# Substitutions in a minibinder against a Bacillota SRPBCC domain-containing protein

The target is an SRPBCC domain-containing protein from Bacillota.

Target sequence: MNVQYRTDNTHAHQTISIDITSNTSHVFKLLGTTTGIKQWFPELSFEEEREGSRLVFDLGNGQYEYFNITSYEPNNHIAFTWAEGNVDFILEDKGDTITLTFKESLPYMFQAIAKDFTGWYFQIQSVKKLAETGQPLSKSDFDFESKSKEVEESLK

Starting binder: MSEEEEREKRILYTNMLEFMEELAELAEERILPYISYLNVKRNMAKALRAIEELGDEEAKEEFIRKFRYLREKGIILFTLEDLLEE

This is the structural model for those sequences.
Amino acid sequence: MNVQYRTDNTHAHQTISIDITSNTSHVFKLLGTTTGIKQWFPELSFEEEREGSRLVFDLGNGQYEYFNITSYEPNNHIAFTWAEGNVDFILEDKGDTITLTFKESLPYMFQAIAKDFTGWYFQIQSVKKLAETGQPLSKSDFDFESKSKEVEESLK
Amino acid sequence: MSEEEEREKRILYTNMLEFMEELAELAEERILPYISYLNVKRNMAKALRAIEELGDEEAKEEFIRKFRYLREKGIILFTLEDLLEE
């Protein structure tokens, strides 16, 4: 797994590249369908599984947040807004494995950038584990606070 | 203010106080990316205004206590000042 941080005048960026022993069709179903995404991110669902539709983040008690699907290319690419920023999932077939490249861009007005980057860092690993073993990452498999401090230092 | 408007406002902030408790529990148990809670922020502001309009001092104390807890745990990052500006 390779992780890179970059900043410019308006945004902070996290790019994660990870190899997965699977195929693009399987991994894309985990990313781009309600049945798939709920296995690693249970609060999310799709209104419709297509570009121009929305993801729904269900926080419970009738509280929802919505994200716009900006790209939906089966087996290749899905992207959506993430609050005031955006995320991209890009799949590349390598034969016996695939490469998932995750890109996240958050504007500086987003007050919790390091924490959000840290959350996605572990969610991407959860997608890999789910695709390879049938189980997502468990809470005991990571140290969120330690990683979040590392991300904060990387963004300075 | 009508009795119906008062009842609707009490339901609004009672539901928000319950949500704030449940959000704290959810965040303790799960890996969640921190996101902007734009709709949640707006709805918290509406609930706080309803509490103040009805003068429900007990509900106001509960709201502030739960709000501070959510901030202390890093679950929400907007401030009470941000809510008052909504």

All structures and binding outcomes here are computed predictions, and none was measured in an assay.

## The central loop and its flanks

Trial 1 makes F19S and Y34K in the binder. Phe19, in the first helix, rests on target Leu59, Asn61 and Gln63. Tyr34, in the central loop, lies against target Ala112 and Lys115 and has a backbone hydrogen bond to Asp116. Predicted affinity decreases sharply, and no reliable binding arrangement emerges. Either lost aromatic ring could be responsible.

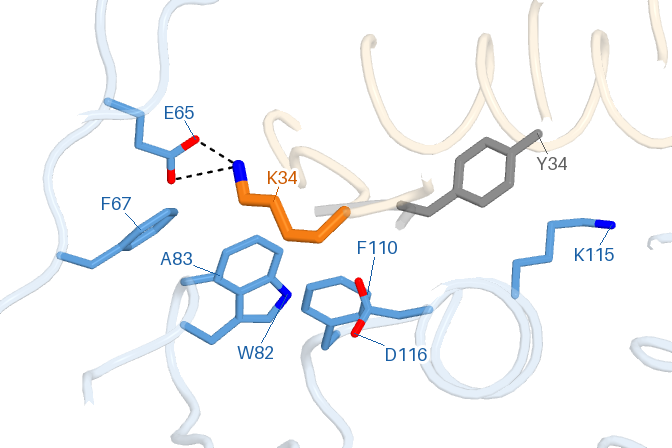
Y34K near target Phe110, Lys115 and Asp116, with the old side chain gray, the new one orange and target residues blue. In every panel, a dashed line is a polar contact in that particular model; only those that persist from model to model count as bonds in the text.

Trial 2 changes the same tyrosine alone, with Y34D. Predicted affinity is about the same, so the starting design remains the incumbent. Asp34 keeps only the contact with target Ala112, and nearby loop contacts shift. An aromatic ring appears dispensable here.

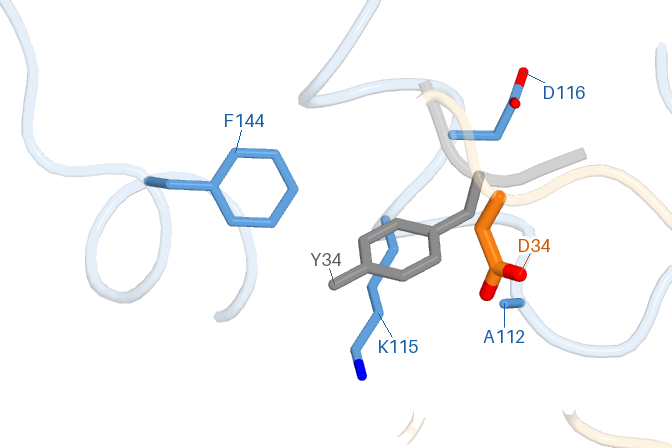
Y34D with target Ala112, Lys115, Asp116 and Phe144.

Trial 3 combines E28Q and Y37Q. Binder Glu28 has a backbone hydrogen bond to target Lys139, and Tyr37 leans on target Leu59. The modelled interface deteriorates severely, leaving the binder's placement uncertain. A backbone bond should be available to glutamine too, so lost hydrophobic contact at 37 is the likelier cause, though it is not isolated.

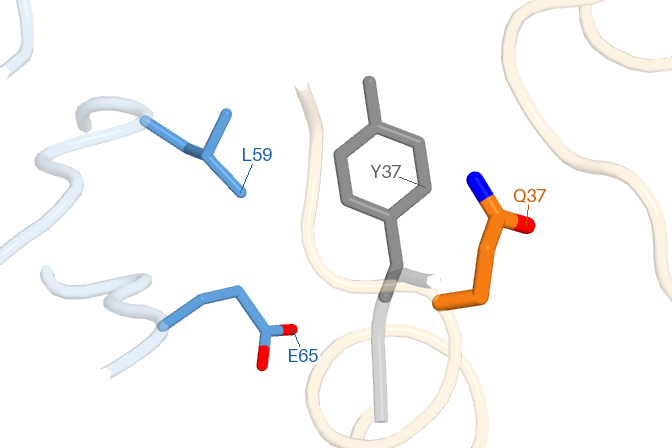
Y37Q laid onto the earlier design's pose, beside target Leu59 and Glu65.

Trial 4, F78L, alters a residue in a later binder loop that only grazes target Gln111. It is predicted to destabilize the complex greatly, and no dependable pose results. So slight a contact does not explain the loss, though the ring might support the binder's own fold.

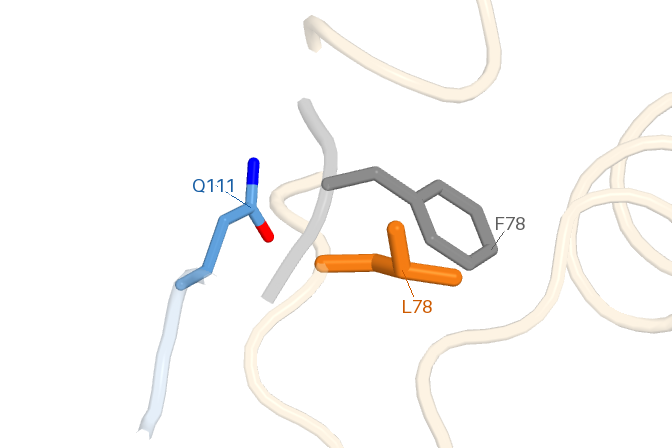
F78L beside target Gln111.

Trial 5 pairs Y34Q, at the tyrosine against target Ala112 and Lys115, with L38K in the second helix, where Leu38 has a backbone hydrogen bond to target Glu65. Predicted affinity increases, and this design becomes the incumbent. Both positions keep their backbone bonds, Gln34 meets target Phe110 and Ala112, and binder Ile35 gains target Phe67. Glutamine may fit better, or lysine may complement the acidic Glu65.

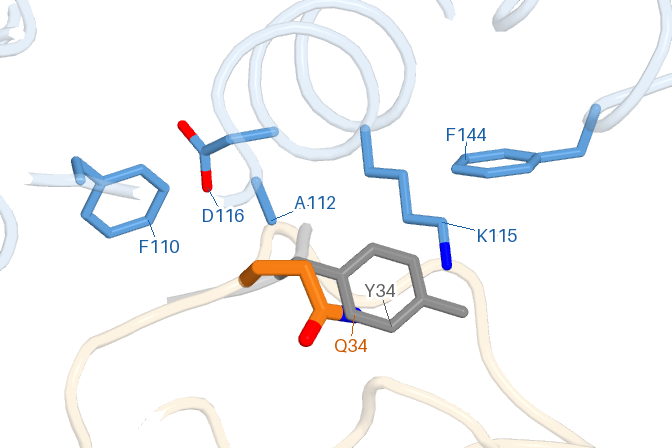
Y34Q with target Phe110, Ala112, Lys115 and Asp116.

Trial 6 introduces E29K and Y37R. Binder Glu29 brushes target Lys139, while Tyr37 lies on target Leu59 and Glu65. Predicted affinity decreases steeply, with no trustworthy placement of the binder. Lysine may repel target Lys139, and arginine may suit the hydrophobic Leu59 poorly.

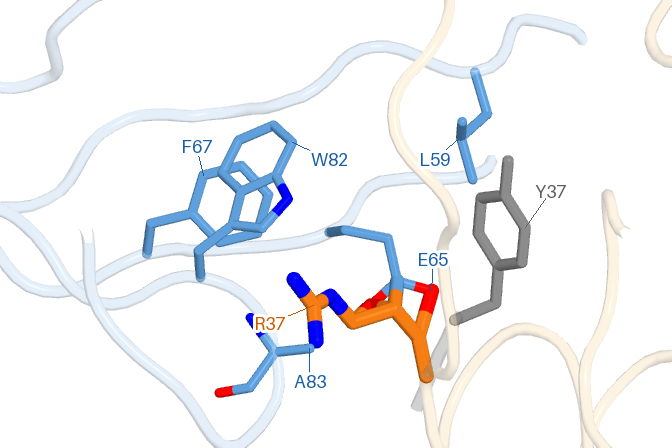
Y37R with target Leu59, Glu65, Phe67 and Trp82.

Trial 7 is S36P, at a loop serine that hydrogen-bonds to target Glu84. The modelled interface improves greatly, and the substitution is carried forward. Pro36 gives up that bond and settles against target Ala83. Proline restricts the backbone, so it may hold the loop in its binding shape while adding nonpolar contact.

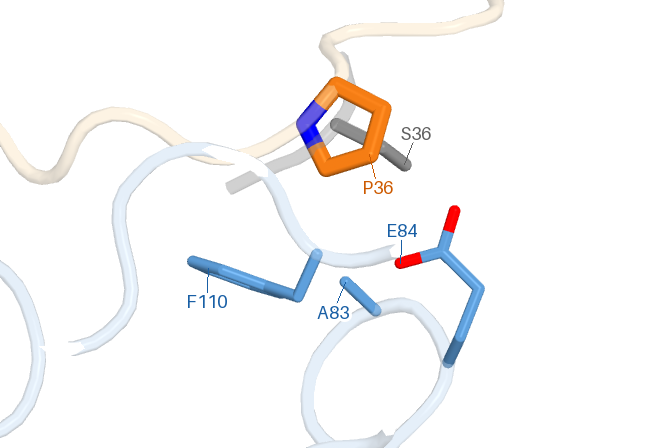
S36P with target Ala83, Glu84 and Phe110.

## The surface around target Leu59 and Asn61

Trial 8 makes E22N and Y37L. Binder Glu22 hydrogen-bonds to target Asn61, and Tyr37 covers target Phe57, Leu59 and Glu65. The pair is predicted to stabilize the complex and joins the incumbent. Asn22 preserves the hydrogen bond, while Leu37 makes only light contact. Some loop contacts disappear, but binder Leu26 and Leu32 reach target Glu43 and Phe41, respectively, and Ile31 gains a backbone bond to target Gln123. The smaller leucine may let the loop seat differently.

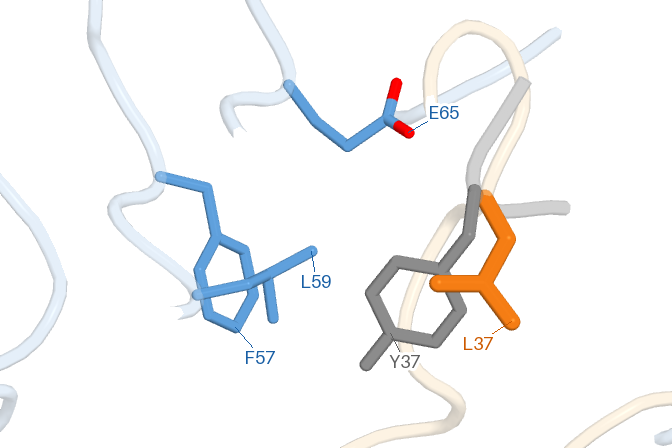
Y37L with target Phe57, Leu59 and Glu65.

Trial 9 combines E18L with the reversal L37Y. Binder Glu18 skims target Asn61, as Leu37 does target Leu59 and Glu65. Predicted affinity decreases. Leu18 remains peripheral and Tyr37 makes fuller contact, but binder Leu26 loses target Glu43 and Gln34 loses its hydrogen bond to target Lys115. Bulk at 37 may cost contacts elsewhere, although E18L could contribute.

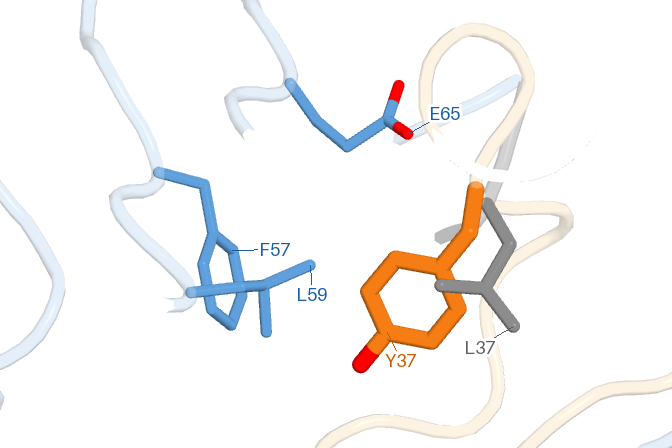
L37Y with target Phe57, Leu59 and Glu65.

## The start of the loop and the two helices

Trial 10, R30P, replaces a loop arginine that rests on target Pro42 and forms a salt bridge with target Glu43. The modelled interface deteriorates badly. Pro30 meets target Phe144 instead, and backbone bonds to target Lys139 and Gln123 vanish. Both the lost charge pair and an altered backbone probably matter.

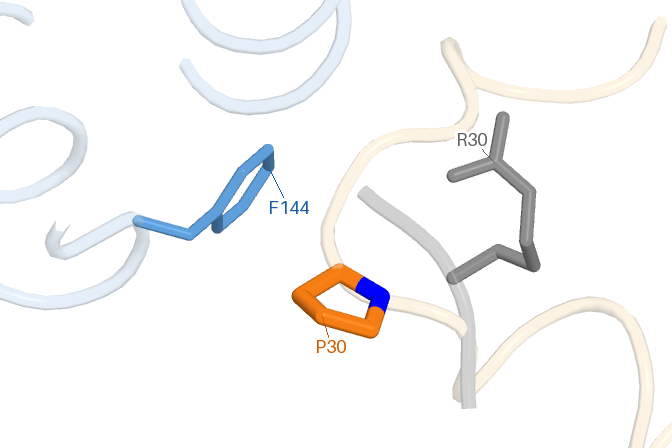
R30P near target Phe144, with the old binder laid onto the new pose.

Trial 11 makes N22T and E29D in the first helix, where Asn22 hydrogen-bonds to target Asn61 and Glu29 just reaches target Lys139. Predicted affinity is essentially unchanged, and the incumbent stays. Both new residues reproduce the old contacts, suggesting that similar chemistry suffices.

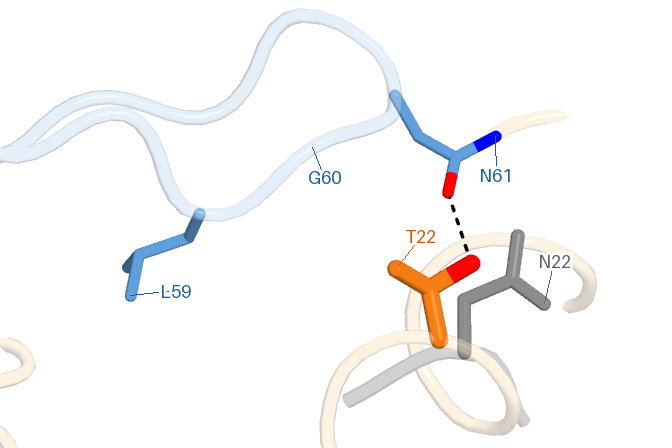
N22T with target Leu59, Gly60 and Asn61.

Trial 12 tests K38Y, at the lysine whose backbone bonds to target Glu65. The modelled interface holds about level, so Lys38 is retained. Tyr38 keeps that bond, contacts target Ala83 and hydrogen-bonds to target Glu84, while binder Pro36 loses target Phe57. A positive charge at 38 therefore seems unnecessary.

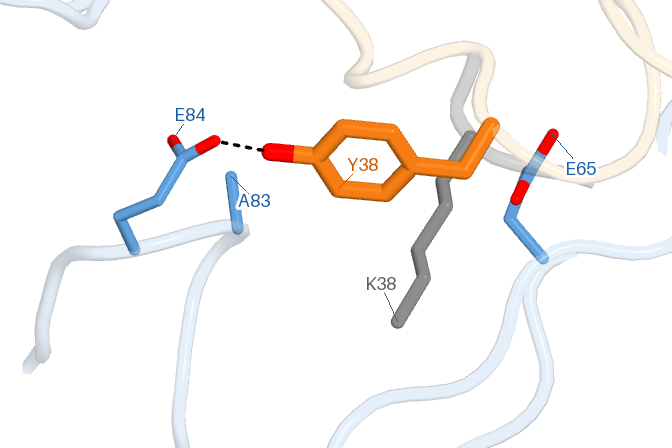
K38Y with target Glu65, Ala83 and Glu84.

## Around target Gln63, Gln111 and the aromatic pocket

Trial 13 joins N43D and L77Y. Binder Asn43, in the second helix, hydrogen-bonds to target Gln63, and Leu77 sits against target Gln111 and Ala112. Together they are predicted to destabilize the complex strongly. Asp43 keeps its bond, but Tyr77 loses target Ala112 and binder Gln34 parts from target Lys115. The larger ring may disturb that patch, or the new charge may be unfavorable.

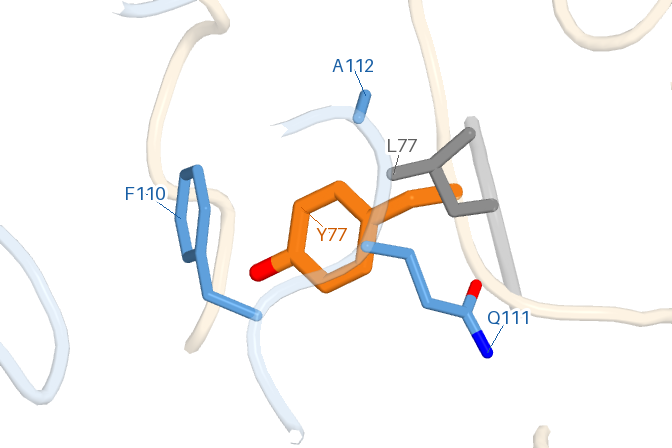
L77Y with target Phe110, Gln111 and Ala112.

Trial 14 makes F19A and P33Y. Binder Phe19 spans target Leu59, Asn61 and Gln63, and Pro33 nestles among target Phe41, Trp82, Asp116, Gly119 and Trp120. A large decrease in predicted affinity follows. Ala19 retains only Gln63, and Tyr33 leaves the pocket, merely grazing target Lys115. Tyrosine may be too large for the site, though the lost phenylalanine could also count.

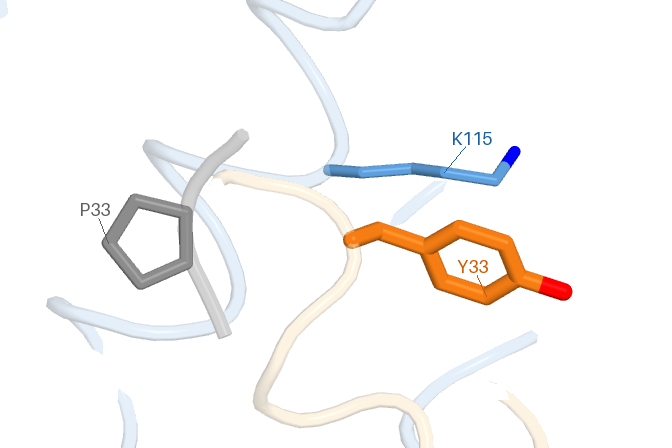
P33Y near target Lys115, with the old binder laid onto the new pose.

Trial 15 introduces M16Y and N43Y around target Gln63, which binder Met16 brushes and Asn43 hydrogen-bonds to. The modelled interface deteriorates. Tyr16 takes over the hydrogen bond, Tyr43 hardly makes contact, and the central loop loses packing against target Lys115 and Phe57. The added bulk may shift the binder.

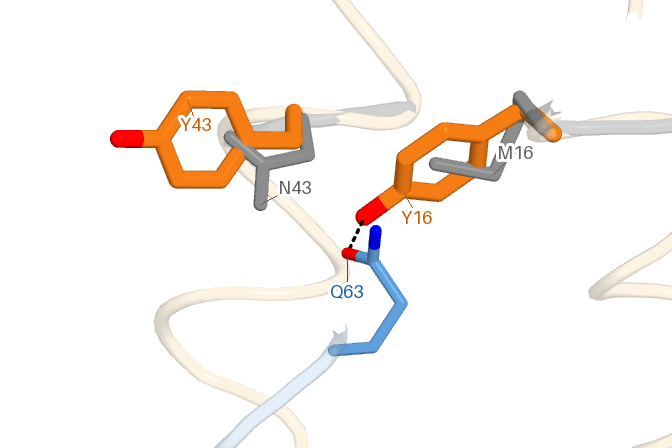
M16Y and N43Y around target Gln63.

Trial 16 changes only the proline in the target's aromatic pocket, with P33I. Predicted affinity decreases sharply. Ile33 finds no lasting contact, and binder Gln34 loses target Phe110 and its bond to Lys115. Since neither isoleucine nor tyrosine occupies the pocket, proline's compact ring and backbone shape probably matter more than hydrophobicity alone.

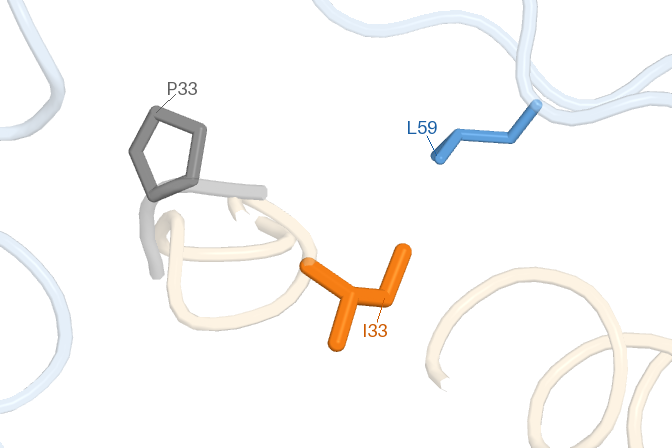
P33I with target Leu59.

## Around target Glu43

Trial 17 combines R30M and L37K. Binder Arg30 pairs with target Glu43, and Leu37 lightly touches target Leu59 and Glu65. The modelled interface deteriorates greatly. Met30 still contacts Glu43 but cannot form a salt bridge, while Lys37 stays marginal and binder Ile35 loses target Leu59. Losing arginine is a plausible cause, but lysine may share the responsibility.

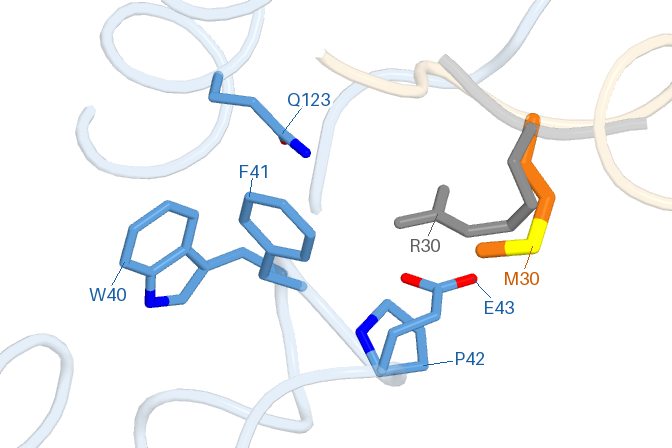
R30M with target Trp40, Phe41, Pro42 and Glu43.

Trial 18 makes E29K and R30K, where binder Glu29 grazes target Lys139 and Arg30 lies along target Pro42 and Glu43. The pair is predicted to destabilize the complex severely. Lys30 keeps the salt bridge but loses arginine's packing, and Lys29 remains beside Lys139. Charge alone may be insufficient at 30, although repulsion from Lys29, also present in trial 6, could explain the result.

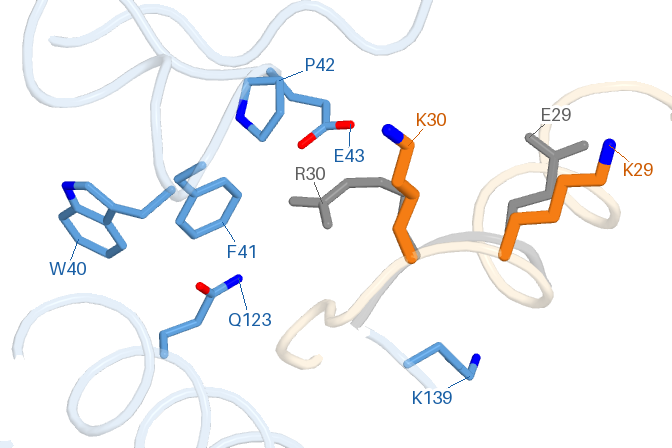
R30K and E29K with target Pro42, Glu43 and Lys139.

## The whole interface

The best design overall is the incumbent from trial 8, carrying E22N, Y34Q, S36P, Y37L and L38K. Its predicted affinity is far above that of the start, and its interface is modelled with confidence.

Final binder: MSEEEEREKRILYTNMLEFMENLAELAEERILPQIPLKNVKRNMAKALRAIEELGDEEAKEEFIRKFRYLREKGIILFTLEDLLEE

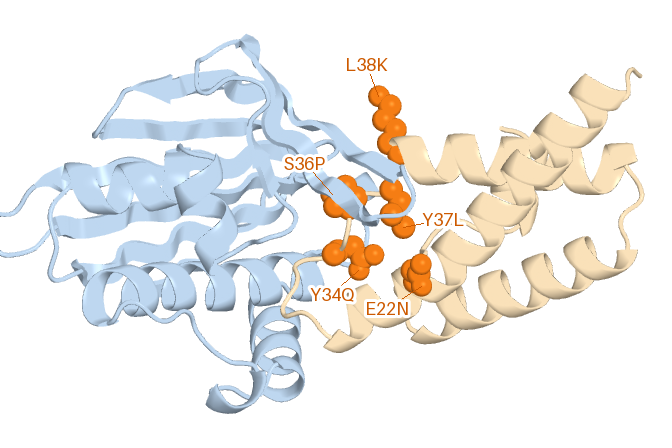
The final complex, with the target pale blue, the binder pale orange and side chains that differ from the start as orange spheres.

The predictions favor an interface carried by the binder's central loop: Pro33 in the target's aromatic pocket, Pro36 against target Phe57, Phe67, Trp82 and Ala83, and Arg30 supplying both charge and packing at target Glu43. The backbone of binder residues 38 to 40 holds target Glu65, with varied side chains tolerated at 38.

On the weaker evidence of paired substitutions, they also favor glutamine at binder position 34, leucine at 37 and 77, phenylalanine at 19, asparagine at 43 and a small hydrogen-bonding residue at 22. They argue against replacing binder Arg30, Pro33 or Phe78 and, less certainly, against lysine at 29 or a charged or strongly polar side chain at 37.